# Shaping a minibinder against a Sphingomonas DUF6894 protein

Our target is a DUF6894 domain-containing protein from Sphingomonas.

Target sequence: MPRFYFHTETDVRVTDTDGQEFGSYEDARREAIQTCEQMMKDAAVAFWGSRPWNVSVTDETGLILWKIYIDGQTSAAGRSLEPRIAGSDPDPDRPTIL

Starting binder sequence: LHKMSPKDGYLFIHGIALQNLRKARNGKGEAAERRGEHYATIASLIKEGRVRDAARYLADVLKTYPQDYTEKSIRYVTERIERILL

Backbone model:
Amino acid sequence: MPRFYFHTETDVRVTDTDGQEFGSYEDARREAIQTCEQMMKDAAVAFWGSRPWNVSVTDETGLILWKIYIDGQTSAAGRSLEPRIAGSDPDPDRPTIL
Amino acid sequence: LHKMSPKDGYLFIHGIALQNLRKARNGKGEAAERRGEHYATIASLIKEGRVRDAARYLADVLKTYPQDYTEKSIRYVTERIERILL
């Protein structure tokens, strides 16, 4: 059975070195969706600070077969609700390391 | 050793949890399910700012389930915790 590798990327990239065998490419594509579901369920609070997210599915040679992107956009109105954060230069406060 | 933000740390550890939970969904056994749940718990503790609690939890997990982990898999987590605490 073919082996597929499921890599995830947020602010950090996590490479899958083990992979998983599936009886069909349809099953591997379904698993990629389930990985996205789990990411969104578990880490939703981190999304806006680490977007876009993606799941890349590769073969053993690293050839990308499929990619799923999860992104969102903040309008000017939405941005006006955000706290003013020091991460922008030149903020008078010390930048947050966290 | 280079300092790491808690956010980068928990996002990385959660990425490893996802790989193990995928294995569990696909019939790879109870060890994969335990690892997925353990790594997700560690990531959650770090996200809550409870980094030293995450380290203690890891120590308890490794004592209880030594057969589920390799040196490499342990380093994914211990290195990140150490870098957050710098």
């Amino acid at each position: 059975m073919p082996r597929f590798y499921f890599h995830t990327e947020t602010d950090v990239r996590v490479t899958d070195t083990d992979g998983q065998e599936f009886g069909s490419y349809e099953d591997a594509r379904r698993e990629a969706i389930q990985t996205c579901e789990q990411m969104m369920k578990d880490a939703a609070v981190a999304f806006w600070g680490s977007r876009p997210w993606n799941v890349s599915v590769t073969d053993e040679t690293g050839l990308i077969l499929w990619k799923i992107y999860i992104d969102g956009q903040t309008s000017a109105a939405g941005r006006s609700l955000e706290p003013r954060i020091a991460g922008s230069d030149p903020d008078p406060d010390r930048p947050t390391i966290l | 050793l280079h300092k790491m933000s808690p956010k980068d740390g928990y996002l990385f550890i959660h990425g490893i949890a996802l790989q193990n939970l995928r294995k569990a969904r696909n019939g790879k056994g109870e060890a994969a399910e335990r690892r997925g749940e353990h790594y997700a718990t560690i990531a959650s503790l770090i996200k809550e700012g409870r980094v030293r609690d995450a380290a203690r939890y890891l120590a308890d997990v490794l004592k209880t389930y030594p057969q589920d982990y390799t040196e490499k898999s342990i380093r994914y987590v211990t290195e990140r915790i150490e870098r957050i605490l710098l």

Every structure and binding change here is computed, reflecting how a structure prediction model judges each variant's interface rather than any measurement.

## 1. p.Val61Ala and p.Ser73Thr

We begin with the starting binder as our reference. Its Val61, in helix 3, and Ser73, in helix 4, have no consistent contact with the target. Mutate both, and predicted affinity is essentially unchanged. The new residues also stay clear, so we keep the reference.

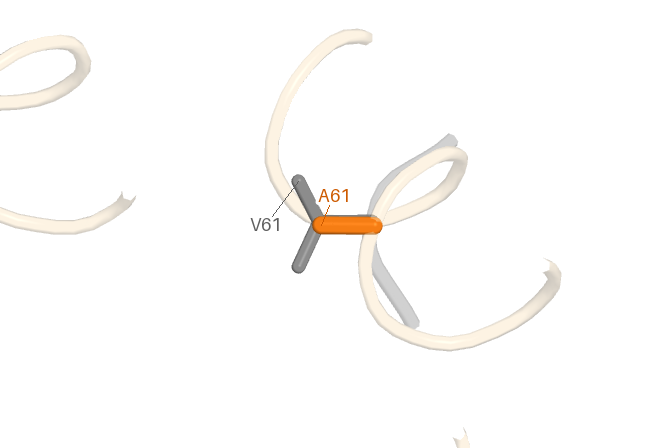
The site of p.Val61Ala, with the old side chain gray and the new one orange; target residues, blue in these close-ups, are too distant to appear. Only one of the repeated predictions is pictured each time, with dashes for its possible hydrogen bonds; the discussion ignores those that don't recur across predictions.

## 2. p.Arg22Lys

Now to binder helix 1. Arg22 rests against the target's Phe6 and Glu31, forms a salt bridge with Asp16 and hydrogen-bonds to the Gly19 backbone. With lysine, predicted binding is much weaker. The packing and salt bridge survive, while the hydrogen bond moves to target Gln20. Charge alone seems insufficient: arginine's broad, flat guanidinium group probably fits this site better.

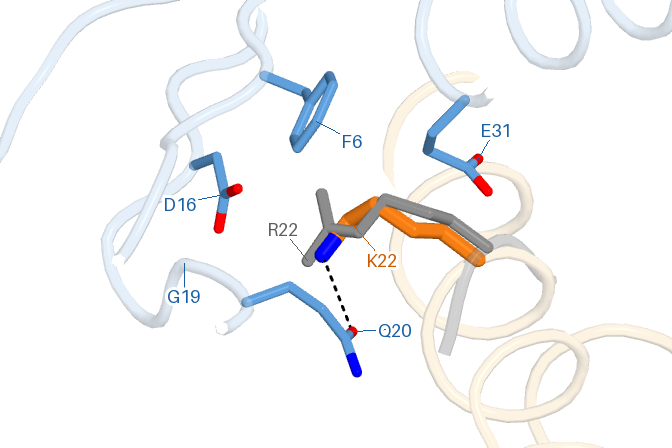
p.Arg22Lys among target Phe6, Asp16, Gly19, Gln20 and Glu31.

## 3. p.His2Lys

His2 sits in the binder's opening loop, without lasting target contact. Predicted affinity holds about level. Lysine finds no partner either, and the reference stands.

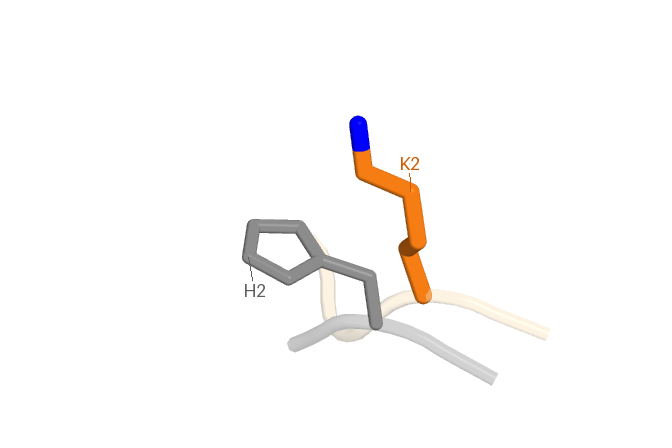
p.His2Lys, with no target residue near enough to draw.

## 4. p.Leu18Ile and p.Lys28Gln

Leu18, in binder helix 1, lies against target Gln38 and Met39, while Lys28, in the following loop, leans on target Gln20. Predicted affinity increases, and this candidate becomes the reference. Ile18 contacts Met39, and Gln28 hydrogen-bonds to Gln20. Either could help, but this pair alone cannot separate them.

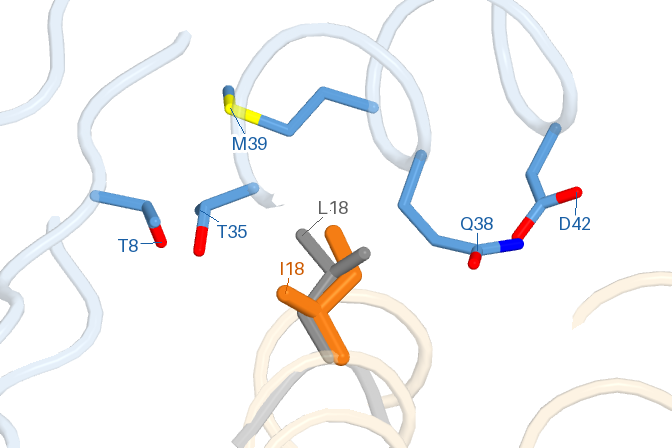
p.Leu18Ile beside target Thr8, Thr35, Gln38, Met39 and Asp42.

## 5. p.Ile18Leu and p.Ser73Thr

Here we reverse the mutation at binder position 18, which touches target Met39, and again change the noncontacting Ser73. Predicted binding is weaker. Leucine regains target Gln38, and Thr73 touches nothing. Suspicion falls on leucine, since the threonine appeared harmless earlier.

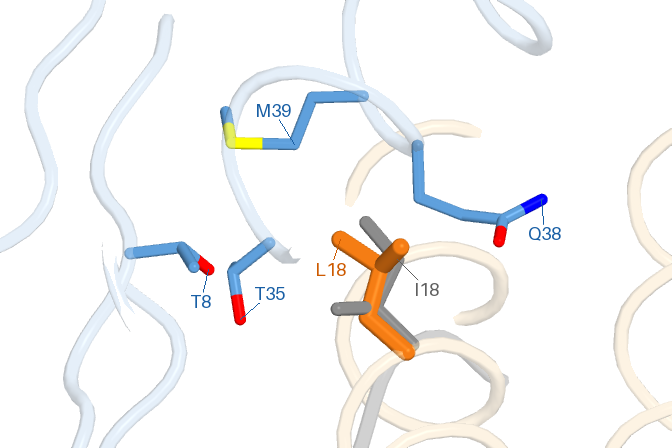
p.Ile18Leu near target Thr8, Thr35, Gln38 and Met39.

## 6. p.Ile18Leu

What about replacing Ile18, against target Met39, by itself? Again predicted affinity decreases, so isoleucine matters in its own right and we keep it. Leucine reaches both Gln38 and Met39, so the contacts don't explain the loss. Perhaps isoleucine's branching near the backbone better suits the target helix.

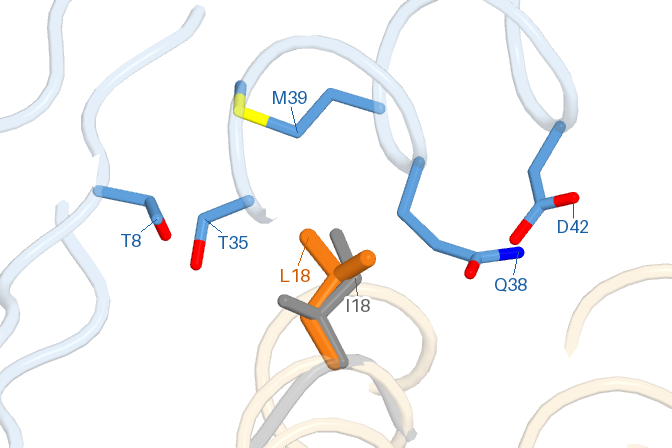
p.Ile18Leu alongside target Thr8, Thr35, Gln38, Met39 and Asp42.

## 7. p.Ile13Leu, p.Ile46Leu and p.Ser73Thr

These binder residues, in helices 1, 2 and 4, have no regular hold on the target. The candidate's predicted binding is weaker. The replacements make no contact either, but binder Phe12 loses target Val14, and binder His14 gives up its hydrogen bond to Asp42 while meeting Met39 and Ala43. Altered packing within the binder may be disturbing its binding face.

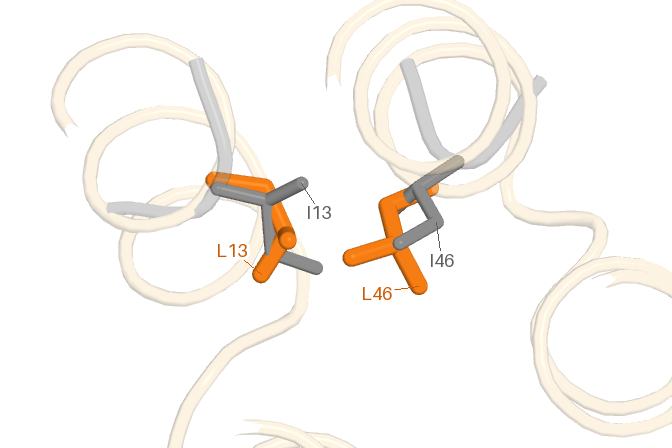
p.Ile13Leu and p.Ile46Leu, with no target residue in drawing range.

## 8. p.Gln19Phe and p.Lys23Ser

Both positions face a target loop from binder helix 1. Gln19 hydrogen-bonds to the Thr15 backbone and touches Asp16, while Lys23 forms a salt bridge with Asp18. Predicted affinity decreases sharply. Phenylalanine lies along target Val14, Thr15 and Asp16 but cannot hydrogen-bond, and serine only grazes Gln20. Binder Arg22 also loses target Phe6 and Gly19. This acidic loop probably needs long, polar partners.

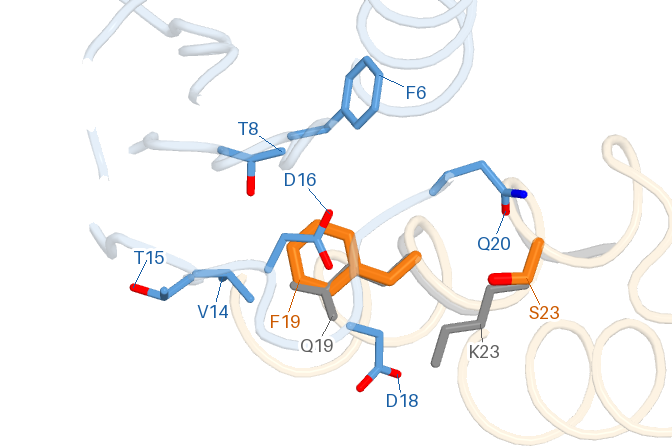
p.Gln19Phe and p.Lys23Ser with target Phe6, Thr8, Val14, Thr15, Asp16, Asp18 and Gln20.

## 9. p.Phe12His, p.Arg22Leu and p.Arg25His

In binder helix 1, Phe12 touches target Val14, and Arg22 bridges to Asp16. Arg25 pairs with target Glu31, rests on Gln34 and hydrogen-bonds to Gln38. Predicted binding is far weaker, and the model cannot place the binder reliably. Removing both arginines from an acidic surface is a plausible cause, though we cannot apportion blame.

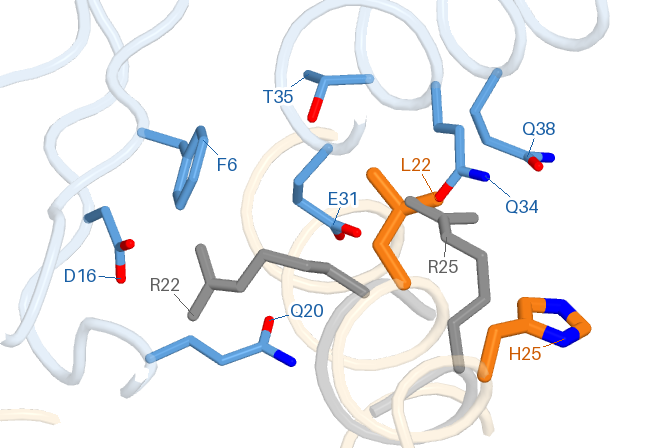
p.Arg22Leu and p.Arg25His with target Phe6, Asp16, Gln20, Glu31, Gln34, Thr35 and Gln38.

## 10. p.Phe12Leu, p.His14Asn and p.Gln28His

Binder Phe12 contacts target Val14, while His14 and Gln28 hydrogen-bond to target Asp42 and Gln20, respectively. Together, these mutations decrease predicted affinity. Leu12 moves to target Val12, Asn14 only brushes Asp42 and Ala43, and His28 preserves the Gln20 bond. Binder Arg25 also loses its bond to Gln38. The smaller side chains at 12 and 14 may fill the interface less well.

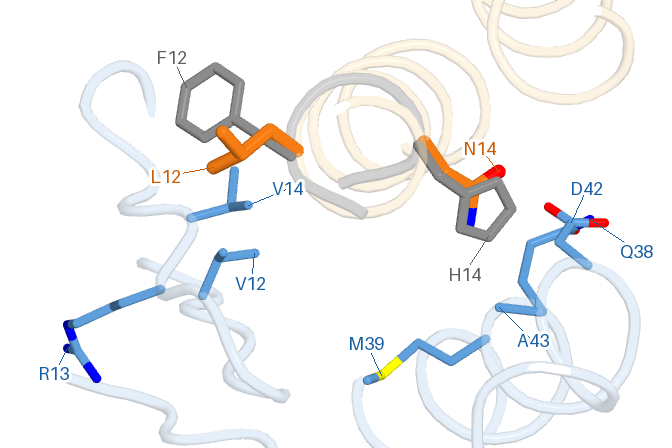
p.His14Asn and p.Phe12Leu near target Val12, Arg13, Val14, Gln38, Met39, Asp42 and Ala43.

## 11. p.His14Tyr, p.Gly27Leu and p.Thr78Ser

Of these binder residues, only His14 engages the target, at Asp42; Gly27 is in a loop and Thr78 in helix 4. We see a large decrease in predicted affinity. Tyr14 meets target Ala43 without the Asp42 bond, Leu27 skims Gln20, and Ser78 stays clear. Tyrosine may be too bulky here, but it is not tested alone.

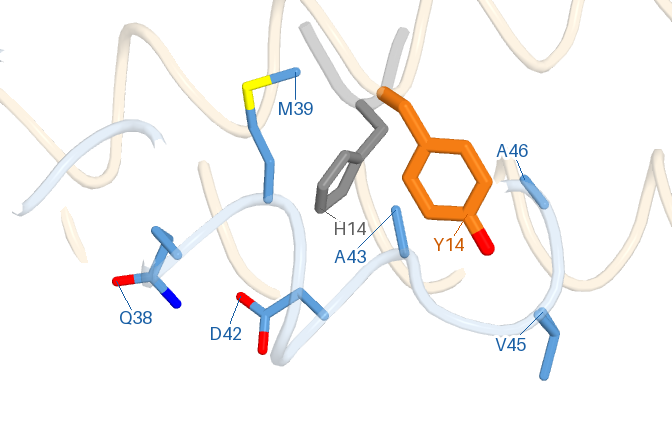
p.His14Tyr beside target Gln38, Met39, Asp42, Ala43, Val45 and Ala46.

## 12. p.His14Lys

This time binder His14, with its bond to target Asp42, is the only residue changed. Predicted binding stays about the same, and the reference keeps histidine. Lysine lies against target Met39 and hydrogen-bonds to the backbones of Met39 and Lys41. The Asp42 bond therefore looks replaceable, provided a side chain can reach other partners.

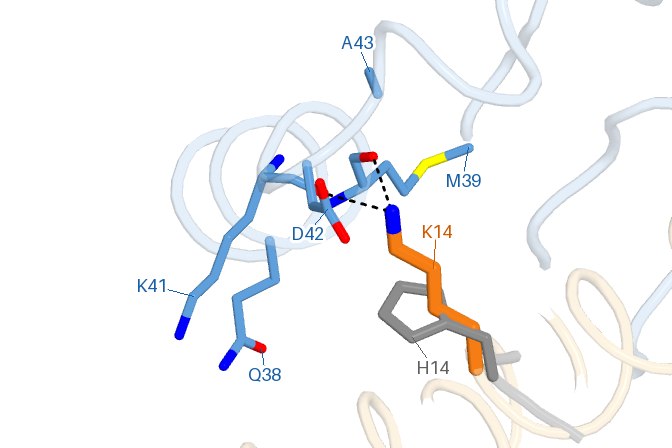
p.His14Lys with target Gln38, Met39, Lys41, Asp42 and Ala43.

## 13. p.Arg22Gly

We return to binder Arg22 and its contacts with target Phe6, Asp16, Gly19 and Glu31. With glycine, predicted affinity decreases steeply. Only faint contact with target Gln20 and Glu31 remains at this position. Losing both packing and salt bridge is the likely cause, and glycine may also loosen the helix.

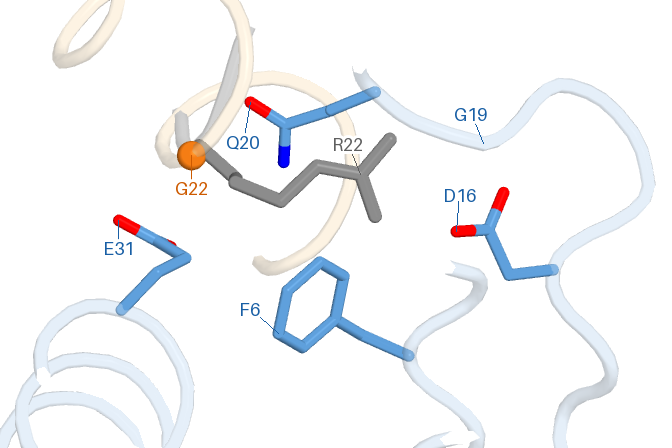
p.Arg22Gly amid target Phe6, Asp16, Gly19, Gln20 and Glu31.

## 14. p.Gln19Met, p.Gln28Lys and p.Arg75Glu

Binder Gln19 hydrogen-bonds to the target's Thr15 backbone, and Gln28 to target Gln20. Arg75, in helix 4, makes no sustained contact. Much weaker binding is predicted. Met19 touches target Val14 and Asp16, Lys28 hardly reaches Gln20, and Glu75 has no partner. Both hydrogen bonds are gone. As with phenylalanine, a nonpolar residue at 19 may be costly, although extra negative charge could also hurt against this acidic target.

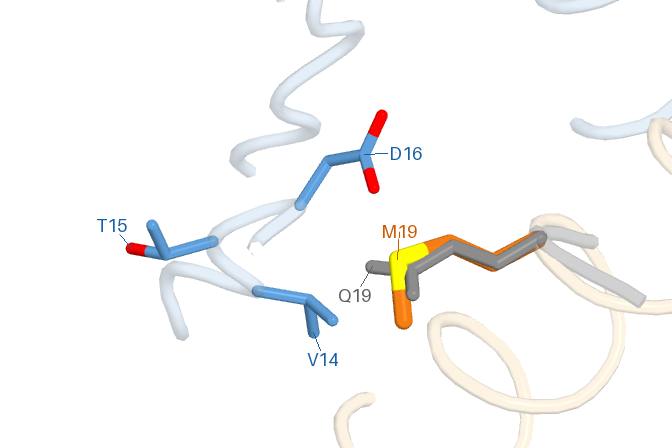
p.Gln19Met against target Val14, Thr15 and Asp16.

## 15. p.Ile16Thr, p.Arg25Lys and p.Lys47Asn

On the binder, Ile16 touches target Val14, Arg25 engages Glu31, Gln34 and Gln38, and Lys47, in helix 2, just reaches Asp42. Predicted affinity decreases greatly, with no dependable binding arrangement to inspect. Reduced hydrophobic surface, the missing guanidinium group and a lost positive charge could each contribute.

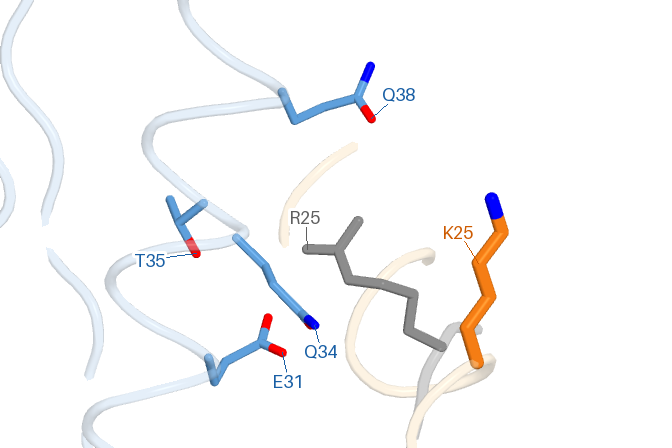
p.Arg25Lys with target Glu31, Gln34, Thr35 and Gln38.

## 16. p.Leu21Ala and p.Asn26Asp

Late in binder helix 1, Leu21 rests on target Gln38. Asn26 contacts target Gln20 and Phe22 and hydrogen-bonds to Glu31. For this pair, predicted binding is far weaker. Alanine scarcely reaches Gln38, and aspartate retains only Gln20. We have probably thinned the packing while placing a negative charge beside another.

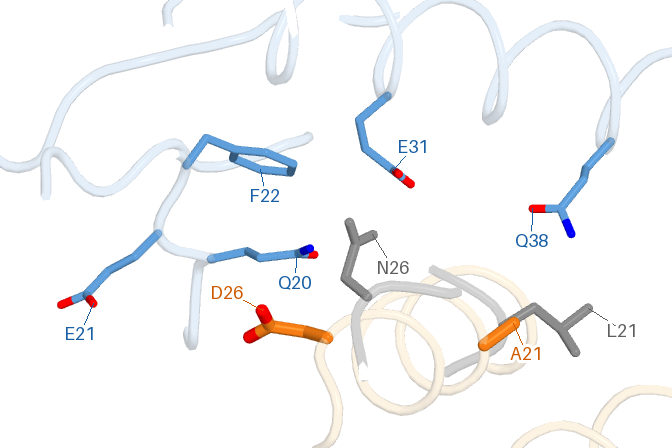
p.Asn26Asp and p.Leu21Ala near target Gln20, Glu21, Phe22, Glu31 and Gln38.

## 17. p.Asn26Asp

Now binder Asn26, the hydrogen-bond partner of target Glu31, changes alone. Predicted affinity again decreases sharply, and the binder's placement becomes uncertain. This mutation is thus damaging by itself. Aspartate has nearly the same shape, so the likely problem is swapping a hydrogen-bond donor for a charge that repels Glu31.

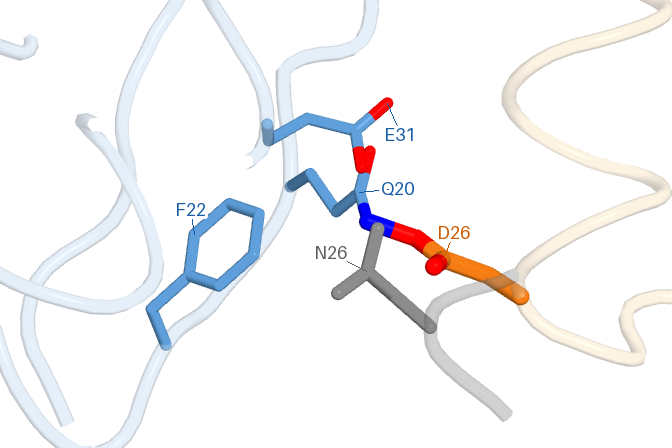
p.Asn26Asp beside target Gln20, Phe22 and Glu31.

## 18. p.Tyr10Gln, p.Leu11Phe and p.Lys47Arg

Early in binder helix 1, Tyr10 touches target Ala46 and Leu11 touches Thr10. Binder Lys47 lightly contacts target Asp42. Predicted binding is stronger, and all three mutations enter the reference.

Phe11 spreads across target Thr10, Asp11, Ala46, Ser50 and Trp53. Arg47 hydrogen-bonds to the target's Asp42 backbone and meets Ala43, while Gln10 only grazes Ala46. Binder Phe12 and Ile16 lose target Val14. An aromatic ring filling the space between loop and helix is an appealing explanation, but no mutation here is isolated.

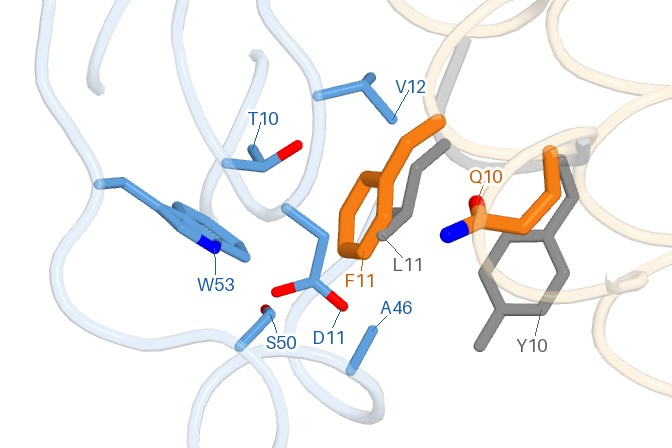
p.Leu11Phe and p.Tyr10Gln among target Thr10, Asp11, Val12, Ala46, Ser50 and Trp53.

## 19. p.Gly27Leu

Gly27, just after binder helix 1, has no persistent target contact. With leucine, predicted affinity increases, giving us a new reference. Leu27 makes no stable contact either, but the binder shifts on the target. Binder Gln10 and Phe11 now reach target Ile97, Gln10 through a backbone hydrogen bond, while Phe11 leaves Trp53.

The effect seems indirect, perhaps because leucine restricts a flexible loop. Candidate 11 carried this same mutation, where its companions or the different background may have hidden a benefit.

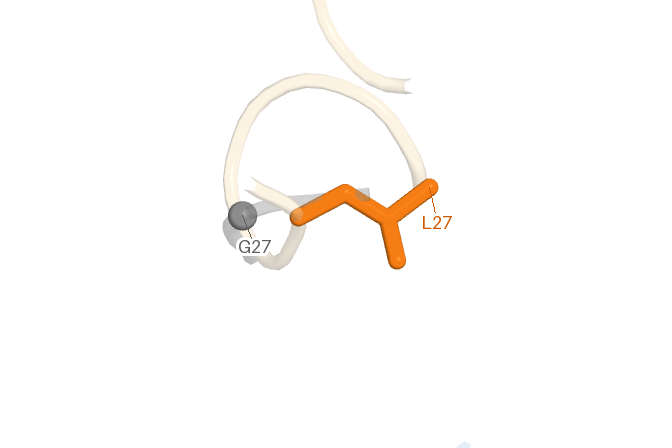
p.Gly27Leu, with no target residue close enough to show.

## What the predictions favor

Candidate 19 is our best design, with a confidently modelled interface and much stronger predicted binding than the start. It carries p.Tyr10Gln, p.Leu11Phe, p.Leu18Ile, p.Gly27Leu, p.Lys28Gln and p.Lys47Arg.

Final binder sequence: LHKMSPKDGQFFIHGIAIQNLRKARNLQGEAAERRGEHYATIASLIREGRVRDAARYLADVLKTYPQDYTEKSIRYVTERIERILL

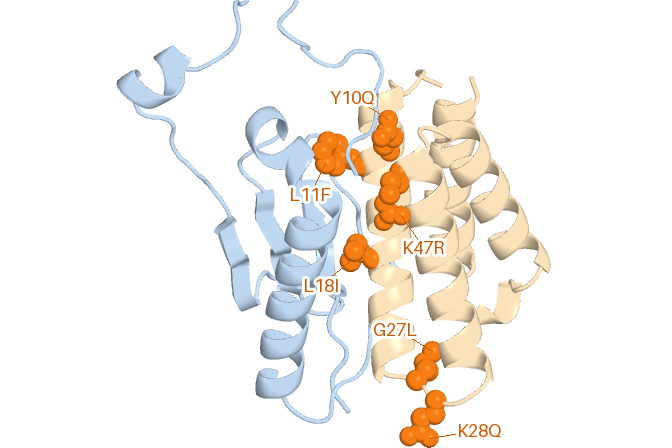
The final complex, with the target pale blue, the binder pale orange and side chains that differ from the start as orange spheres.

So what does this target want? Binder helix 1 carries most of the interface. The predictions most clearly favor arginine at 22, against target Phe6, Asp16 and Glu31; a neutral hydrogen-bond donor, asparagine, at 26; and isoleucine over leucine at 18, beside the target helix bearing Gln38. Position 14 accepts histidine or lysine, and leucine at 27 appears to help indirectly.

Combined mutations give less certain support for glutamine at 19, facing the target's Thr15 backbone, arginine at 25, facing Glu31, and an aromatic ring at 11. In the final model, binder Phe12 and Ile16 cover target Val14, Tyr39 bonds to target Gln38 and Asp42, and Thr70, Ser73 and Tyr76 bond to the target loop from Thr15 to Asp18.

The predictions argue against shortening Arg22, even to lysine, against placing an acid beside target Glu31, and, more tentatively, against trading the binder's polar contacts along that acidic loop for purely hydrophobic ones.